# Shaping a minibinder against a Microdochium membrane protein

The target is an integral membrane protein from Microdochium.

Target sequence: MSSNTPKTLVRIDDFPLPPPKTARAIIISGIAMLLSARSSLLEPGSLFYDNILASQPAQATRIARWAQQAVFWFLFGAHSLETVGFAFARLRRHGVPIFSLLGFKWLAAVFVGGKFAWAHFDEVVARKAIGGGR

Starting binder: DFLRAFIFGVRRYRDELREALEASIESGDSGMTEAEQEDAAEFLDELDRILPFLEALAAAEEAMERERSSSN

Predicted structure:
Amino acid sequence: MSSNTPKTLVRIDDFPLPPPKTARAIIISGIAMLLSARSSLLEPGSLFYDNILASQPAQATRIARWAQQAVFWFLFGAHSLETVGFAFARLRRHGVPIFSLLGFKWLAAVFVGGKFAWAHFDEVVARKAIGGGR
Amino acid sequence: DFLRAFIFGVRRYRDELREALEASIESGDSGMTEAEQEDAAEFLDELDRILPFLEALAAAEEAMERERSSSN
């Protein structure tokens, strides 16, 4: 074991605030997931439909609905896989029980933010490894 | 209810970031540099604009669900 231990010995016991740059990316990802999940965004009466789609051929609305569904399945599918991988590759390794409030906070962050939230966890690990828990 | 959980998380983040920024400005306790303070202030303004939109979206979705349920 080296005194410059890689991050494998660091235990995580908190969920520090991500910096604004990382938080912005996570929130944008969450908004994209929300917009892709809402079929009502492309229905008559919505701002998008009434201002953009209503003046277009019907094919434009059909393409938009197909695109929305494709984005939905891609984002939710990819983030679901990332969340599962994160639980086994990171949370267990660093001492975070998956079935705990802290575990659910981290899992929720990774589900919404994907790689951005995963990167935040790794940065927290690196900071604790260097500073001994600062 | 993913939308409501997301709104809760964003609101909580905003409140905590605001507290950290205010502490940093008043006493320097949060450890933020001046550049970090400016970035945080800009982001808080963005969050204050985004949250009402998300809440309106949630309210509209709930109103549509109530109408569908009452028509049965």

Every structure and outcome here is a computer model's view of the interface, not a laboratory measurement.

## The helical face around target Ile27

In the model, does Phe43Leu with Leu54Met tighten or loosen the complex? In the starting design, our first baseline, binder Phe43 rests against target Pro20, Ala23, Arg24 and Ile27, while Leu54 has no stable partner.

Prediction: Neither; the complex is about unchanged, and the baseline stays. Leu43 keeps Pro20 and Arg24, and Met54 grazes target Leu34. A smaller hydrophobic residue seems adequate at 43.

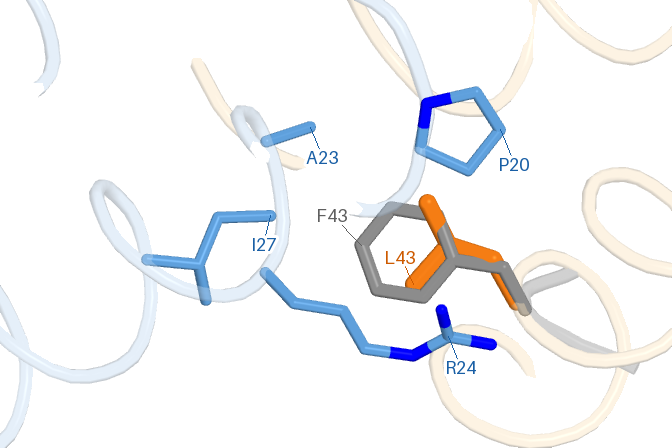
Phe43Leu beside target Pro20 and Arg24, with the old side chain gray, the new one orange and target residues blue. In every panel, a dashed line is a polar contact in that particular model; the description keeps to bonds found in a majority of the models.

If only better predicted binding counts, does the candidate with Phe6Asn, Val10Met, Glu16Gln and Leu47Lys qualify? Binder Phe6 covers target Ile27, Gly30, Ile31, Leu34 and Val112. Binder Val10 and, faintly, Leu47 also touch Ile27, while Glu16 meets target Leu17.

Prediction: It doesn't; binding falls sharply. The model cannot place the binder reliably. Polar side chains facing a greasy patch are a plausible cause.

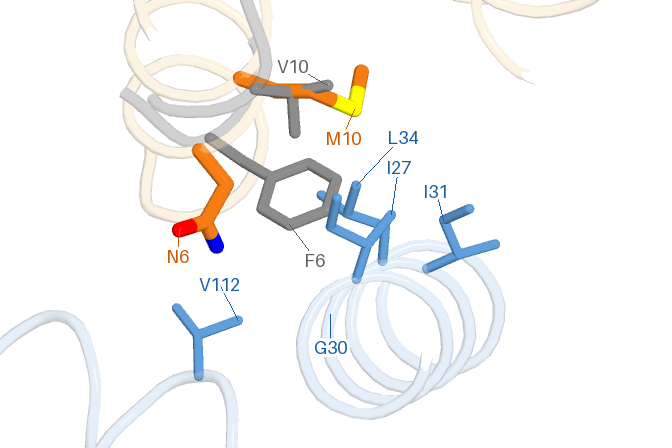
Phe6Asn and Val10Met, laid onto the baseline's pose, near target Ile27, Ile31 and Leu34.

## The loops at either end of the site

Do Ala60Asp, Glu61Phe and Glu65Asp improve or worsen predicted binding? Of these second-helix binder residues, only Glu61 has a steady contact, a salt bridge to target Arg38.

Prediction: They improve it, and all three enter the baseline. Phe61 lies against target Arg38 and Leu41, its backbone hydrogen-bonding to Arg38, while Asp65 takes over the salt bridge. Asp60 meets target Ser46 and hydrogen-bonds to the backbone of target Leu47. The binder probably benefits from burying more surface while keeping a charge pair.

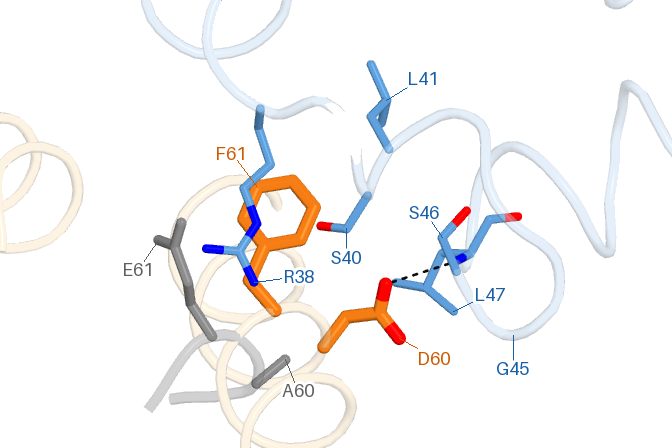
Glu61Phe and Ala60Asp with target Arg38, Leu41, Ser46 and Leu47.

Consider Tyr13Asn with Ser30Ala: does the pair raise, lower or preserve modelled binding? Binder Tyr13 nestles against target Leu17, Pro18 and Ala23, hydrogen-bonding to Pro18's backbone. Ser30, in the binder's loop, has no lasting contact.

Prediction: It lowers it greatly. Asn13 retains only target Leu17, and Ala30 stays unengaged. Asparagine is likely too short to replace the ring.

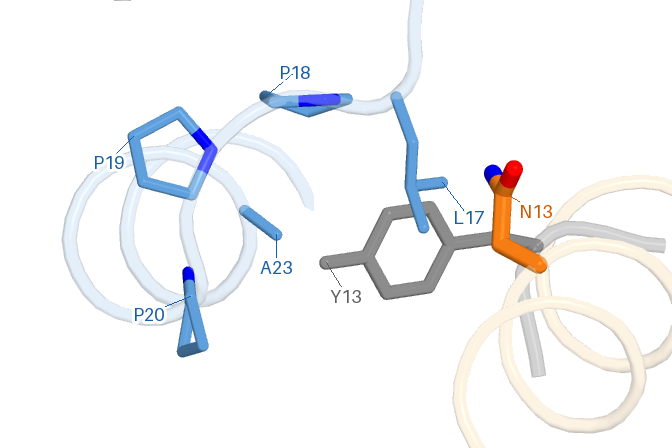
Tyr13Asn with target Leu17, Pro18 and Ala23.

## Along the target from Pro20 to Arg38

Does the candidate with Phe2Trp, Asp29Glu and Leu54Asn gain or lose predicted affinity? Binder Phe2 touches target Leu34, Leu54 now touches target Ile31, and Asp29 has no regular partner.

Prediction: It loses a great deal. Trp2 reaches target Met33, Leu34 and Phe76, but Asn54 only skims Ile31, and Glu29 stays free. A polar amide beside Ile31 may cost more than the larger ring adds.

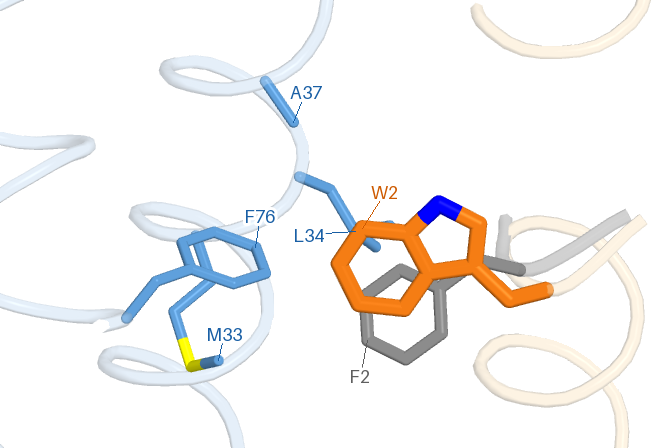
Phe2Trp with target Met33, Leu34 and Phe76.

Do Phe43Tyr and Asp60Thr weaken computed binding? Binder Phe43 sits on target Pro20, Ala23 and Arg24, while Asp60 holds target Ser46 and Leu47.

Prediction: Yes, severely. Tyr43 keeps its neighbours and adds a hydrogen bond to Arg24's backbone, but Thr60 disengages and binder Phe2 leaves target Leu34. Those losses may outweigh the new bond.

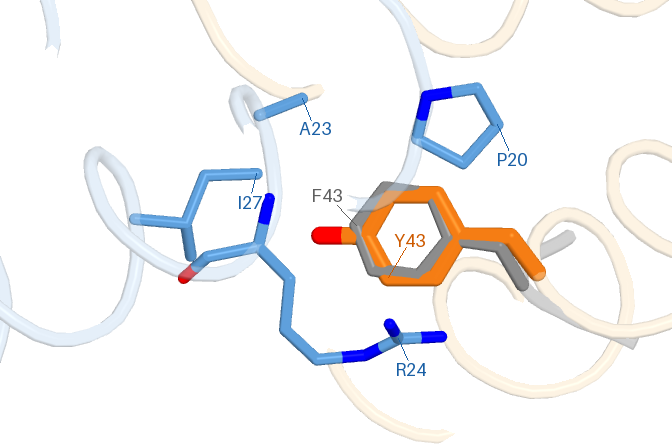
Phe43Tyr with target Pro20, Ala23 and Arg24.

Do Asp39Glu and Phe61Met tighten or loosen the modelled complex? Binder Asp39 touches target Pro20 and pairs with target Arg24; Phe61 engages target Arg38 and Leu41.

Prediction: They loosen it. Glu39 loses the salt bridge, and Met61 merely rests on Arg38. Binder Asp60's hydrogen bond and Leu54's contact with target Ile31 also disappear. Flexible methionine may seat this helix less firmly than a ring.

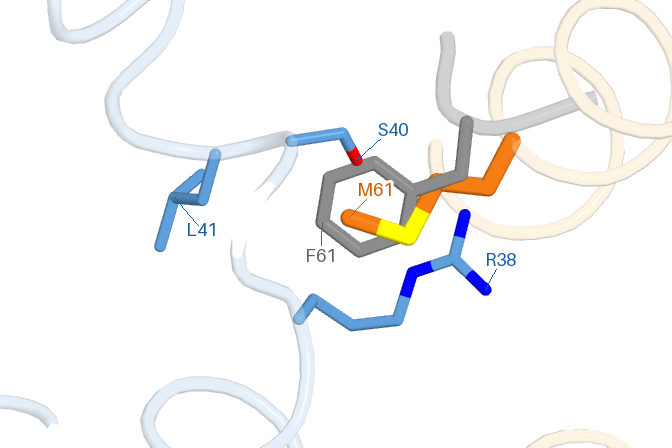
Phe61Met with target Arg38 and Leu41.

Does Phe2Ala with Glu67Arg qualify as a predicted improvement? Near opposite ends of the binder, Phe2 leans on target Leu34 and Glu67 has no stable partner.

Prediction: It qualifies; binding goes up, and both changes join the baseline. Ala2 just brushes Leu34, binder Leu3 loses it, and Arg67 grazes target Gly45. These contacts don't explain the gain.

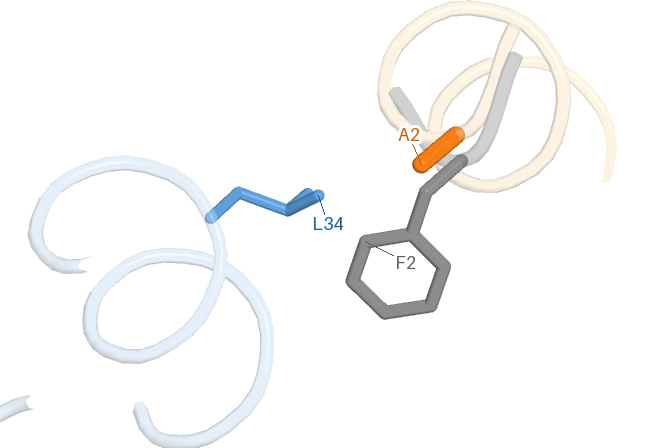
Phe2Ala with target Leu34.

Do Asp39Gly, Phe43His, Glu46Gln and Arg67Lys improve or worsen expected binding? Binder Asp39 touches target Pro20, Phe43 covers target Pro20, Ala23 and Arg24, Glu46 forms a salt bridge with Arg24, and Arg67 skims target Gly45.

Prediction: They worsen it substantially. Gly39 and Lys67 lose contact, His43 gives up Ala23, and Gln46 offers Arg24 only a hydrogen bond. Reduced packing and a missing charge pair probably both contribute.

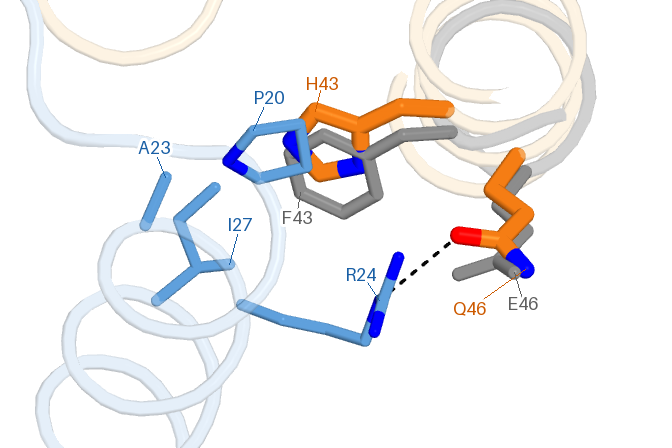
Phe43His and Glu46Gln with target Pro20, Ala23 and Arg24.

## Around target Pro18 and Gly45

Take Val10Met, Leu17Met and Asp65Tyr: do they raise, lower or preserve predicted binding? Binder Val10 meets target Ile27, binder Leu17 meets the target's own Leu17, and Asp65 pairs with target Arg38.

Prediction: They lower it. Met10 keeps Ile27 and Met17 shifts to target Pro20, but Tyr65 finds no partner and binder Phe61 loses its hydrogen bond. A poorer hold on Arg38 may be responsible, although binder Asp39 regains its bridge to target Arg24.

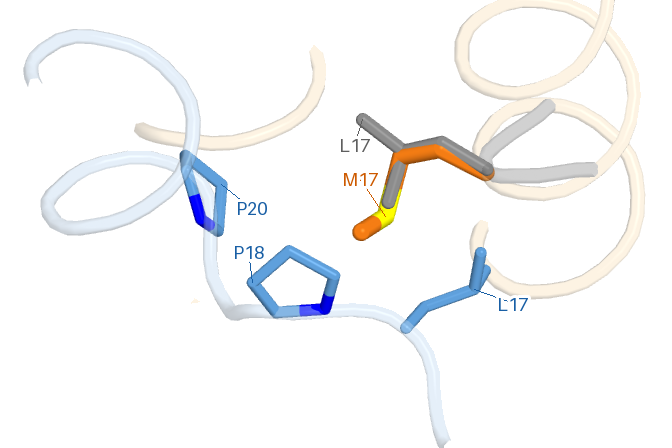
Leu17Met with target Leu17, Pro18 and Pro20.

Is modelled affinity gained or lost with Tyr13Glu, Asp39Gln, Met64Asn and Arg67Lys? Binder Tyr13 holds target Leu17, Pro18 and Ala23, and Asp39 touches target Pro20. Met64 spans target Ser40, Gly45 and Ser46, with Arg67 brushing Gly45.

Prediction: Much is lost. No dependable bound arrangement emerges, perhaps because polar replacements remove packing at both ends of the interface.

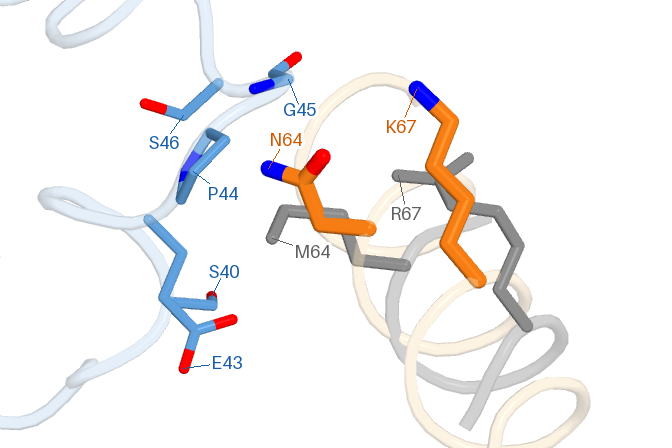
Met64Asn and Arg67Lys with target Ser40, Gly45 and Ser46.

Do Ser30Pro, Glu36Gln, Asp45Pro and Met64Tyr weaken predicted binding? Of these binder residues, only Met64 steadily touches the target, at Ser40, Gly45 and Ser46.

Prediction: No, they strengthen it, and all four enter the baseline. Tyr64 keeps Ser40 and Gly45 and hydrogen-bonds to target Glu43, which loses its salt bridge with binder Arg68. Binder Ile50 gains target Ile31. Tyrosine's ring and hydroxyl plausibly suit this polar loop, though Pro45 could also reshape the binder's helix.

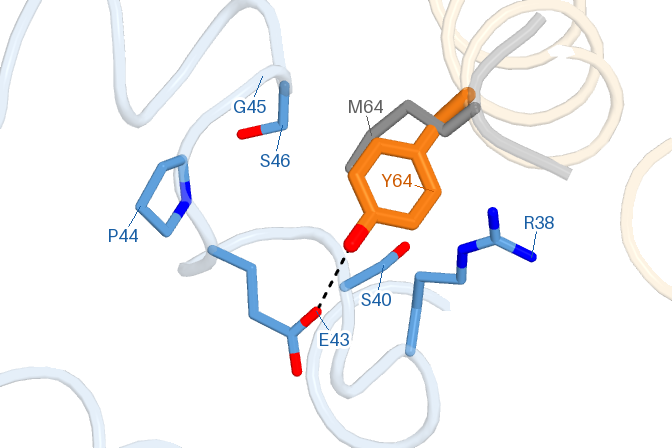
Met64Tyr with target Ser40, Glu43 and Gly45.

In the model, do Tyr13Phe and Asp60Tyr tighten or loosen the complex? Binder Tyr13 and Asp60 hydrogen-bond to the target backbone at Pro18 and Leu47, respectively.

Prediction: They loosen it. Phe13 keeps the packing but loses the bond. Tyr60 retains its contacts, yet binder Phe61 loses its hydrogen bond and target Leu41, and Tyr64 leaves target Gly45. Either the missing hydroxyl or crowding at 60 could be responsible.

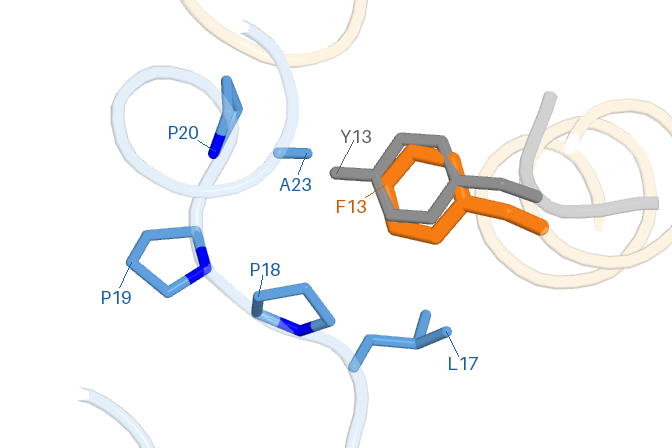
Tyr13Phe with target Leu17, Pro18 and Ala23.

## The rim and the binder's loop

Does Gly31Pro with Asp39Glu earn a place by improving predicted binding? Gly31, in the binder's loop, has no steady partner; Asp39 touches target Pro20.

Prediction: It doesn't; binding is about flat, so the baseline stands. Pro31 stays free and Glu39 keeps Pro20, suggesting either acid fits. Binder Arg68 regains its bridge to target Glu43 without evident benefit.

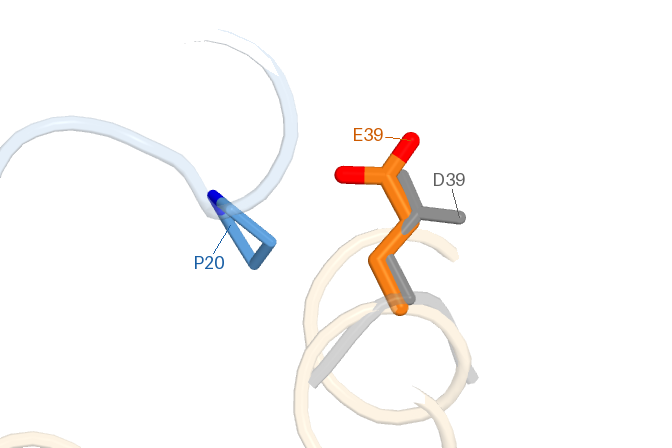
Asp39Glu with target Pro20.

Do Asp39Glu, Leu57Val and Ala59Glu improve or worsen computed binding? Binder Asp39 meets target Pro20, Leu57 rests on target Leu35, and Ala59 is unengaged.

Prediction: Neither; they look neutral and are not kept. Glu39 adds a salt bridge to target Lys21, Val57 scarcely reaches Leu35, and Glu59 stays free. The gain and loss may cancel.

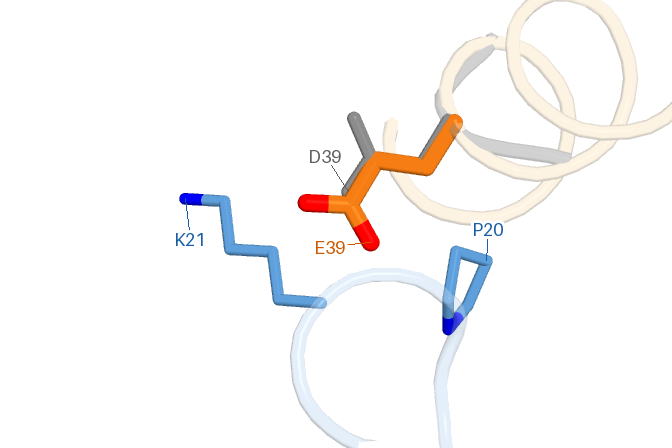
Asp39Glu with target Pro20 and Lys21.

Consider Gly31Pro with Arg68His: is predicted binding raised, lowered or preserved? Neither binder position has a lasting target contact in the baseline.

Prediction: It is roughly preserved, and the baseline stays. Pro31 brushes target Arg134 and His68 finds no partner, so both probably remain peripheral.

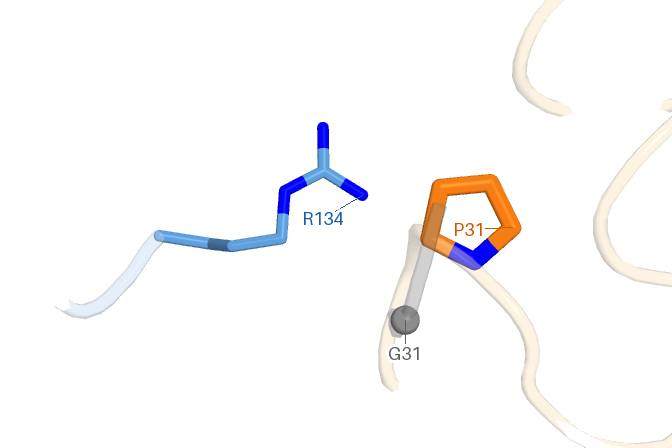
Gly31Pro with target Arg134.

## What this target wants

The best design carries Phe2Ala, Ser30Pro, Glu36Gln, Asp45Pro, Ala60Asp, Glu61Phe, Met64Tyr, Glu65Asp and Glu67Arg. It is predicted to bind far better than the start, with a confidently modelled interface.

Final binder: DALRAFIFGVRRYRDELREALEASIESGDPGMTEAQQEDAAEFLPELDRILPFLEALAADFEAYDRRRSSSN

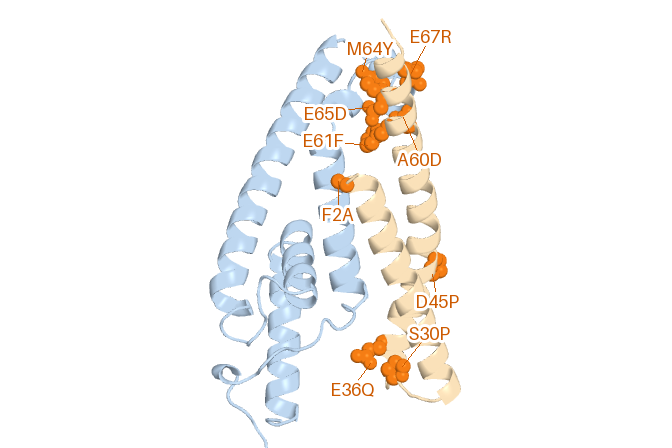
The final complex, with the target pale blue, the binder pale orange and side chains that differ from the start as orange spheres.

Because changes came in groups, preferences at single positions are inferences. The predictions favor a hydrophobic centre, with binder Phe6, Val10, Ile50, Leu54 and Leu57 covering target Ile27, Ile31, Leu34 and Leu35. At one end, they favor binder Tyr13 for its ring and its bond to target Pro18, a nonpolar residue at 43, and an acid at 46 facing target Arg24. At the other, they favor binder Asp60 at target Leu47's backbone, Phe61 and Asp65 around target Arg38, and Tyr64 reaching target Glu43.

The binder's loop looks tolerant, and position 2 needs no ring. The predictions argue against small polar residues at 6, 13 or 54, giving up the salt bridges at 46 and 65, and replacing Asp60 or Phe61.